Student: The target is gluconokinase from the Fusarium solani species complex.

Target sequence: MTVQTIPNKTIFVVSGPAGSGKSTVATYVSQQSVIPYLEGDDFHPPANIAKMGNGIPLTDGDRWDWLVTLRNAATEQLKSSNAVIVTCSSLRRKYRDVFRVVPYHDPTVQLCFIYLKVGEEQLQARVRARGGHYMKETMVRSQLEDLEEPAGDEVDAITFDVQRDPATVCKDVLNRVRTILH

Starting minibinder sequence: MKFTITKVSRDDFGNDILILETDDGKRFSSAQNPDGKVKAILYYSGDDIADIDKTFDNLDEYLDYVRENF

Tutor: Every structure and binding outcome here is a computed prediction, not a measurement.

Student: Is the binder substitution p.Tyr44Met expected to keep, gain or lose binding?

Tutor: It is likely to lose a great deal, so the starting design remains the current lead. Tyr44, on the binder's fourth strand, rests against target Tyr28 and Gln32. With methionine, no reliable complex emerges, perhaps because a flexible chain cannot replace a broad, rigid ring.

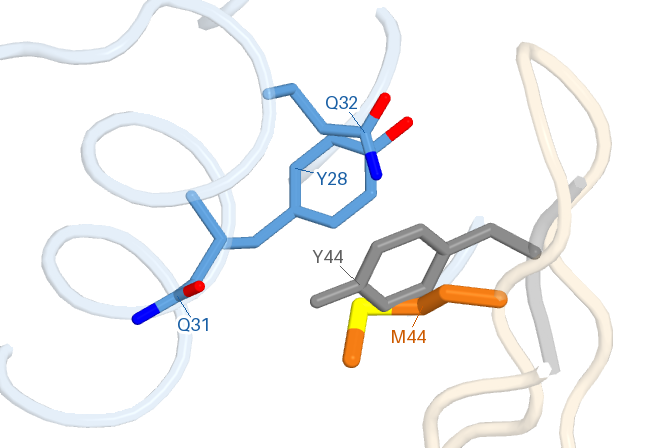
The p.Tyr44Met site, with the old side chain gray, the new one orange, and target Tyr28, Gln31 and Gln32 blue. In every panel, a dashed line is a polar contact in that particular model; the text counts only contacts that most of the models share.

Student: How does p.Asp51Glu compare with the current lead in affinity?

Tutor: It is predicted to fall short. Asp51, on the binder's fifth strand, touches target Asp165 and Ala167 and hydrogen-bonds to the latter's backbone. Glutamate exchanges these contacts for one with target Pro166, yet stays near Asp165's negative charge. The extra length probably costs the hydrogen bond without relieving the repulsion.

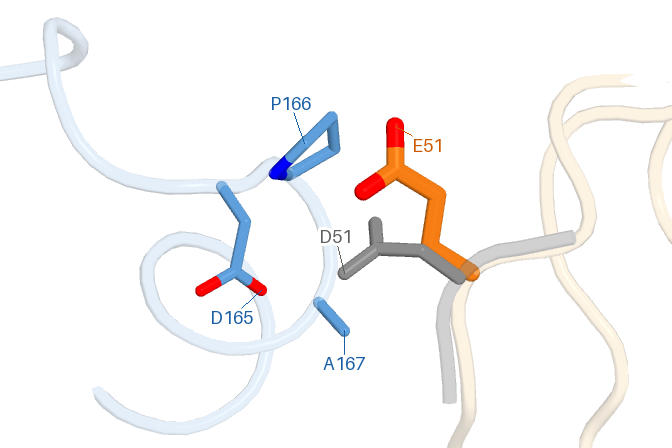
The p.Asp51Glu site with target Asp165, Pro166 and Ala167.

Student: Predict the effect of p.Arg10Glu on complex formation.

Tutor: It is predicted to be strongly disfavoured. Arg10, on the binder's first strand, hydrogen-bonds through its backbone to target Ser23, whereas the variant cannot be placed with confidence. Glutamate has the same backbone, so that contact doesn't explain the loss; the charge reversal may.

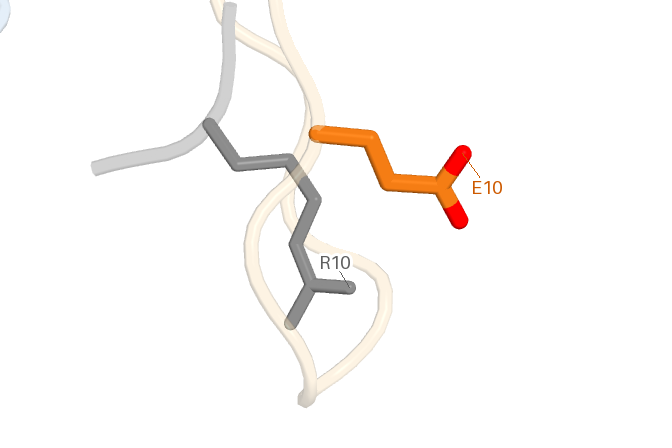
The p.Arg10Glu variant laid onto the earlier pose, with no target residue close enough to draw.

Student: Does p.Phe13Tyr leave binding unchanged?

Tutor: No, predicted binding drops sharply. Phe13 reaches from a binder loop to target Gly19, Val127 and Arg130. With tyrosine, the docking becomes uncertain, suggesting that this patch accommodates a plain ring better than one bearing a polar hydroxyl.

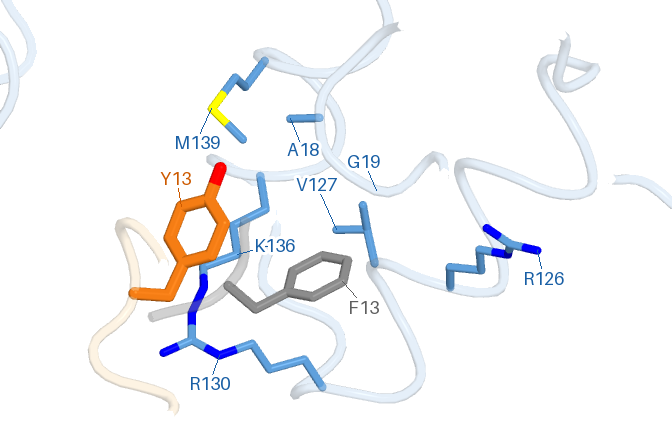
The p.Phe13Tyr variant on the earlier pose, near target Gly19, Val127 and Arg130.

Student: Claim: p.Ile49Met makes a better binder than the current lead. Agree or disagree?

Tutor: Disagree; it is predicted to bind far worse. Ile49, on the binder's fifth strand, lies against target Tyr28, Ala167 and Lys171. Methionine yields no convincing arrangement. Its longer, unbranched chain may fit poorly against these helical residues.

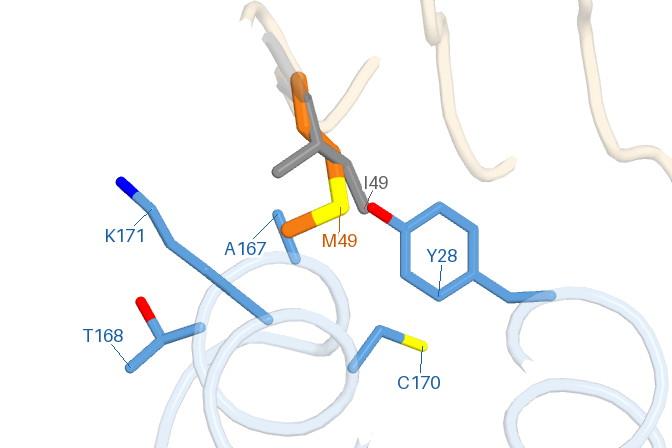
The p.Ile49Met variant on the earlier pose, near target Tyr28, Ala167 and Lys171.

Student: Should p.Ile49Val keep, gain or lose binding?

Tutor: It is predicted to gain, and this design becomes the current lead. Valine retains target Tyr28 and Ala167 but lets go of Lys171, which now forms a salt bridge with binder Asp48. Binder Tyr44 shifts from target Gln32 to Gln31, and binder Val8 leaves target Thr27. A smaller branched side chain plausibly preserves the packing while making room for the charge pair.

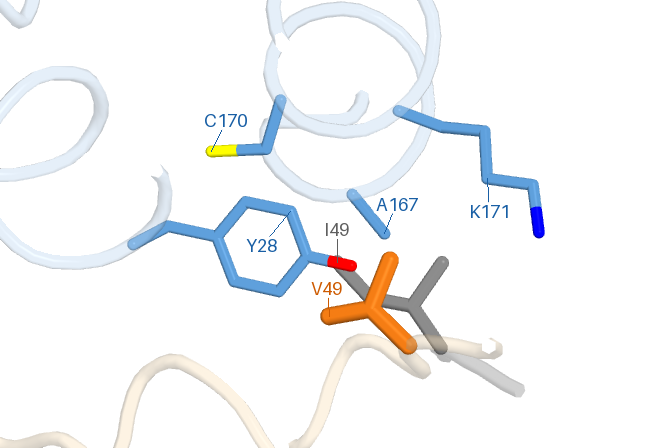
The p.Ile49Val site with target Tyr28, Ala167, Cys170 and Lys171.

Student: With Val49 carried forward, how does p.Asp12Asn compare in affinity?

Tutor: It is predicted to fall far short. Binder loop residue Asp12 touches target Ala18, hydrogen-bonds to the Gly19 backbone and forms a salt bridge with Lys22. Asparagine, similar in size but neutral, leaves the complex in doubt. The charge therefore seems valuable, even with the target's like-charged Asp41 nearby.

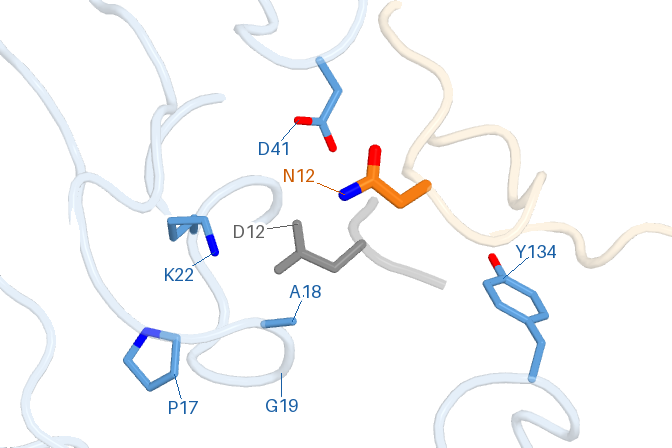
The p.Asp12Asn variant on the earlier pose, near target Ala18, Gly19, Lys22 and Asp41.

Student: Predict how p.Ser9Ala affects complex formation.

Tutor: It is predicted to leave it about the same, and the current lead keeps serine. Ser9, on the binder's first strand, hydrogen-bonds to target Tyr37 and Glu39. Alanine loses both bonds but still leans on Tyr37. Binder Val8 regains target Thr27, while binder Arg10 loses a salt bridge with target Asp42. The serine's bonds may add little, or the changes may offset one another.

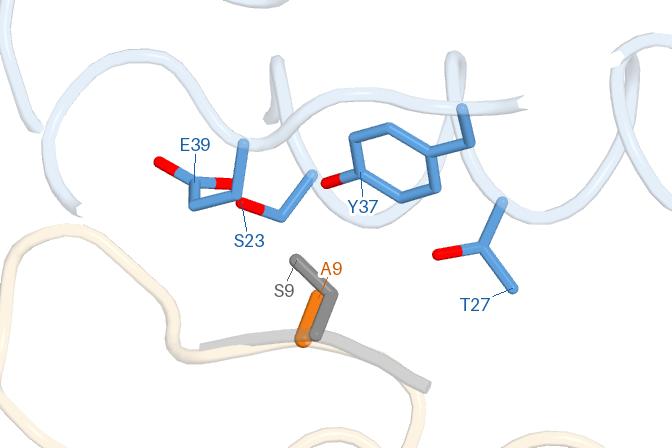
The p.Ser9Ala site with target Ser23, Thr27, Tyr37 and Glu39.

Student: Does p.Tyr44Met leave binding unchanged now that Val49 is present?

Tutor: No, modelled binding falls steeply. Binder Tyr44 here meets target Tyr28 and Gln31, and methionine again gives no trustworthy placement. The apparent need for the ring survives the change at binder position 49.

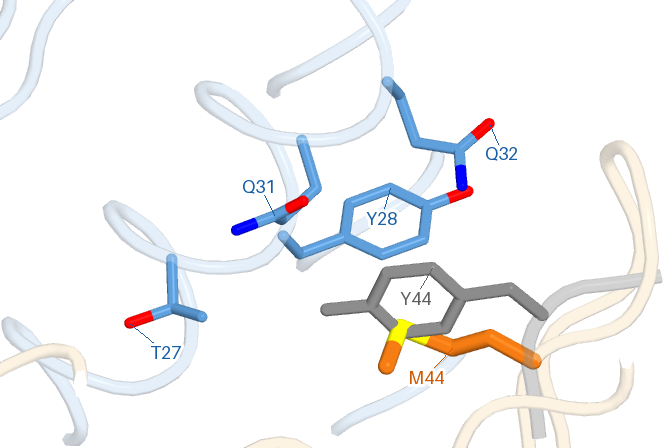
The p.Tyr44Met site with target Thr27, Tyr28, Gln31 and Gln32.

Student: Claim: p.Tyr44Val binds better than the current lead. Agree or disagree?

Tutor: Disagree; it is expected to bind far worse, with no dependable complex. Valine generally suits a strand, but is probably too short to cover target Tyr28 and Gln31 as tyrosine does. Together with methionine, it suggests that hydrophobicity alone is insufficient here.

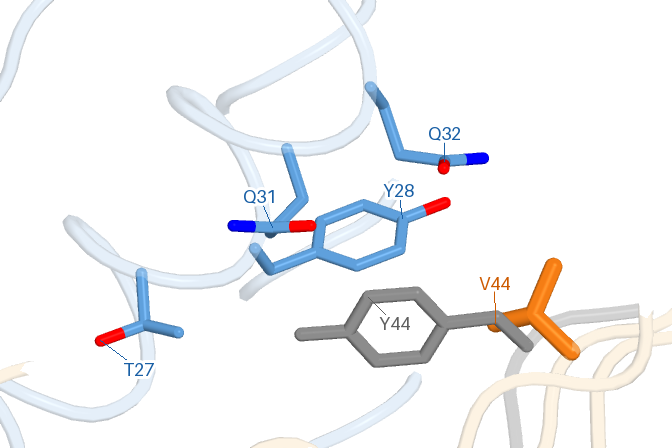
The p.Tyr44Val variant on the earlier pose, near target Tyr28, Gln31 and Gln32.

Student: Is p.Asp48Glu expected to keep, gain or lose binding?

Tutor: It is expected to lose binding. Asp48, on the binder's fifth strand, pairs with target Lys171, while glutamate makes no lasting contact with the target. Their charges are identical, so reach and flexibility probably account for the difference.

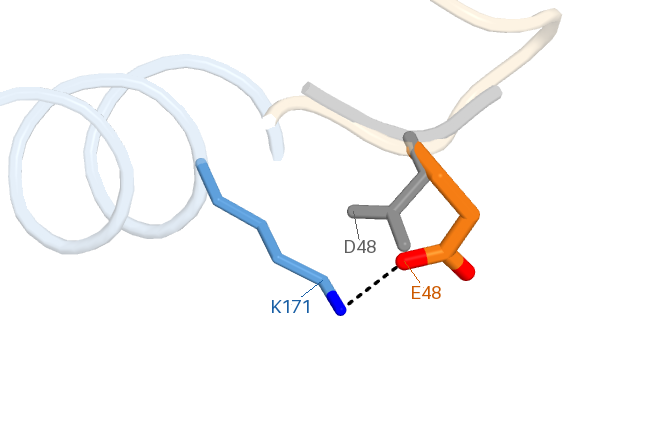
The p.Asp48Glu site with target Lys171.

Student: How does the affinity of p.Asp48Tyr compare with the current lead's?

Tutor: It falls far short in the predictions. Tyrosine cannot form the salt bridge to target Lys171, and the binder finds no clear docking position. Both replacements are larger than aspartate, so size may matter, with the missing charge adding to the cost here.

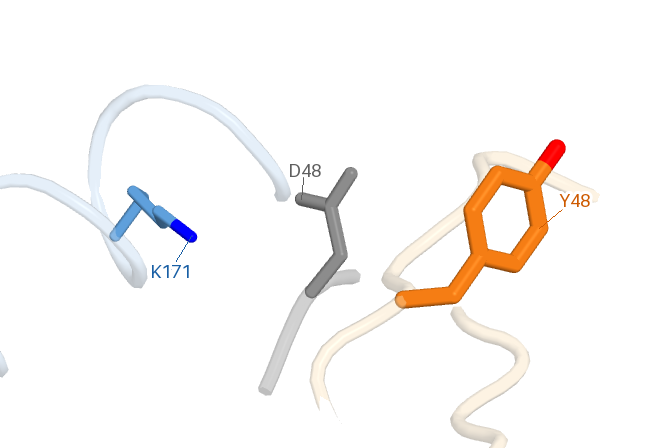
The p.Asp48Tyr variant on the earlier pose, near target Lys171.

Student: Predict the effect of p.Gly14Ile on complex formation.

Tutor: It is predicted to be heavily disfavoured. Gly14, on the binder's second strand, makes a backbone hydrogen bond to target Tyr134. With isoleucine, the bound arrangement is unresolved. A bulky branched residue may crowd the site or forbid a backbone shape that glycine allows.

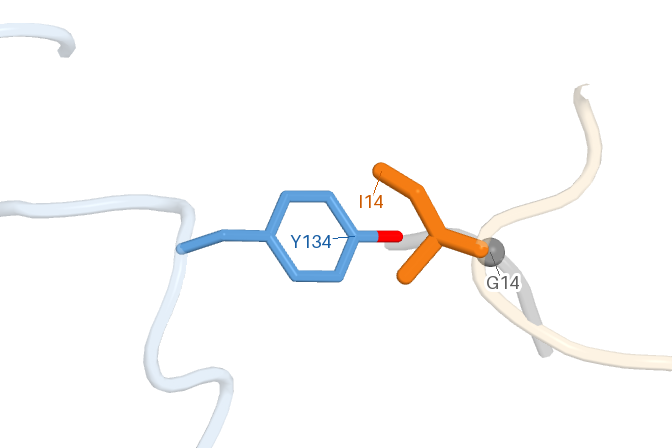
The p.Gly14Ile variant on the earlier pose, near target Tyr134.

Student: Does p.Ile19Tyr leave binding unchanged?

Tutor: No, computed binding goes down greatly. Ile19, also on the binder's second strand, nestles against target Thr27 and Gln31. Tyrosine produces no credible fit, possibly because its ring is too large for the space between binder sheet and target helix.

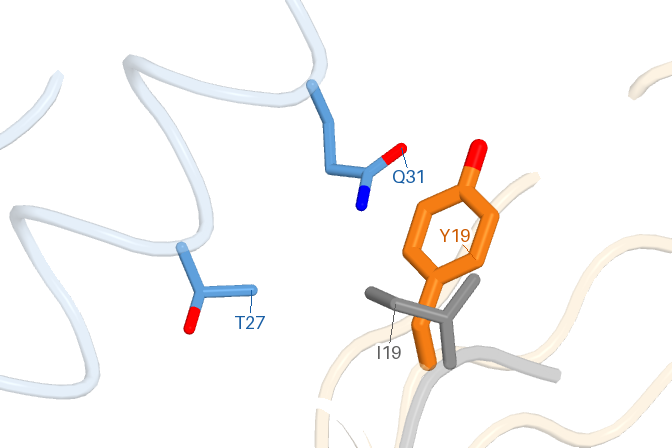
The p.Ile19Tyr site with target Thr27 and Gln31.

Student: Claim: p.Ser29Ile binds better than the current lead. Agree or disagree?

Tutor: Agree; it is predicted to bind better and becomes the current lead. Ser29, on the binder's third strand, has no persistent target contact, whereas isoleucine reaches target Thr27 and Tyr28. Binder Leu42 adds target Cys170, and binder Tyr44 regains target Gln32. The added packing seems to outweigh two losses: binder Arg27's hydrogen bond to target Gln32, and binder Asp48's salt bridge to target Lys171.

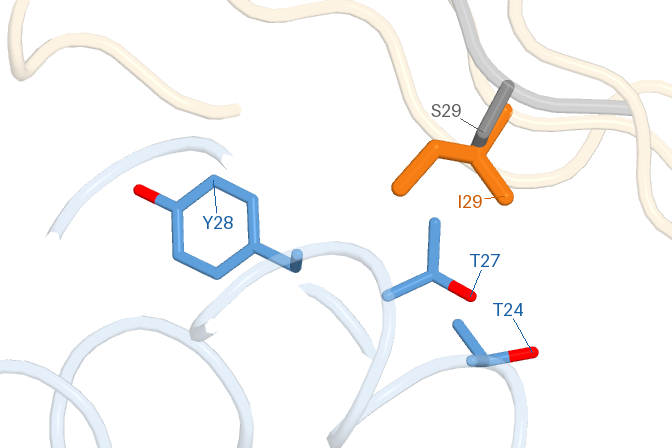
The p.Ser29Ile site with target Thr24, Thr27 and Tyr28.

Student: With Ile29 and Val49 in place, should p.Phe13Tyr keep, gain or lose binding?

Tutor: It is predicted to lose binding, though less severely than before. Binder Phe13 now contacts target Gly19, Val127, Arg130 and Met135; tyrosine keeps only Gly19 and Arg130. The lost partners are both hydrophobic, which supports the idea that the hydroxyl suits this patch poorly.

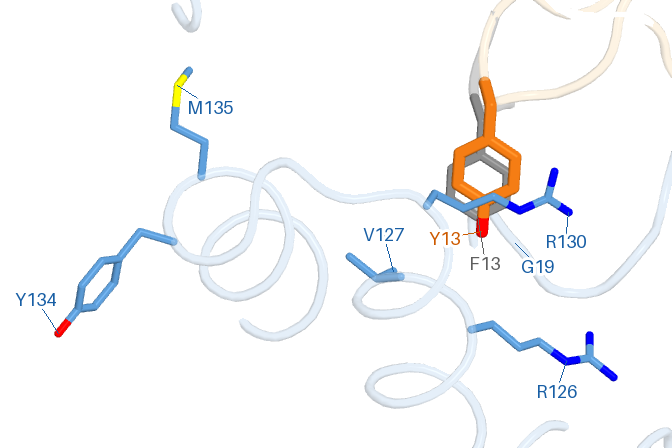
The p.Phe13Tyr site with target Gly19, Val127, Arg130 and Met135.

Student: Which design is best overall?

Tutor: The one carrying p.Ser29Ile/p.Ile49Val. It is predicted to bind far better than the starting design, and its interface is modelled with confidence.

Final sequence: MKFTITKVSRDDFGNDILILETDDGKRFISAQNPDGKVKAILYYSGDDVADIDKTFDNLDEYLDYVRENF

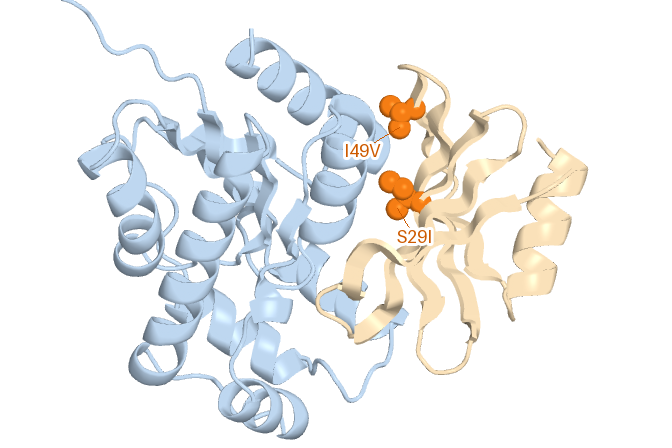
The whole final complex, with the target pale blue, the binder pale orange, and the p.Ser29Ile/p.Ile49Val side chains as orange spheres.

Student: What does this target want from a binder?

Tutor: The predictions favour a closely fitted, largely hydrophobic sheet face against the target helices around Thr27, Tyr28 and Ala167. On the binder, that means branched Ile19 and Ile29, aliphatic Leu42, aromatic Tyr44 and compact Val49. They also favour a binder loop offering negatively charged Asp12 to target Lys22 and nonpolar Phe13 to target Val127 and Met135. Binder Arg10 and Gly14 are best retained, as are the short aspartates at 48 and 51, although the salt bridge from 48 appears dispensable. Binder position 9 tolerates alanine.

The predictions argue against reversing the charge at binder position 10, neutralising 12, adding a hydroxyl at 13, removing the ring at 44, or enlarging 14, 19, 48, 49 or 51. Among these designs, added bulk helps only at 29, where it creates packing that the original side chain lacks.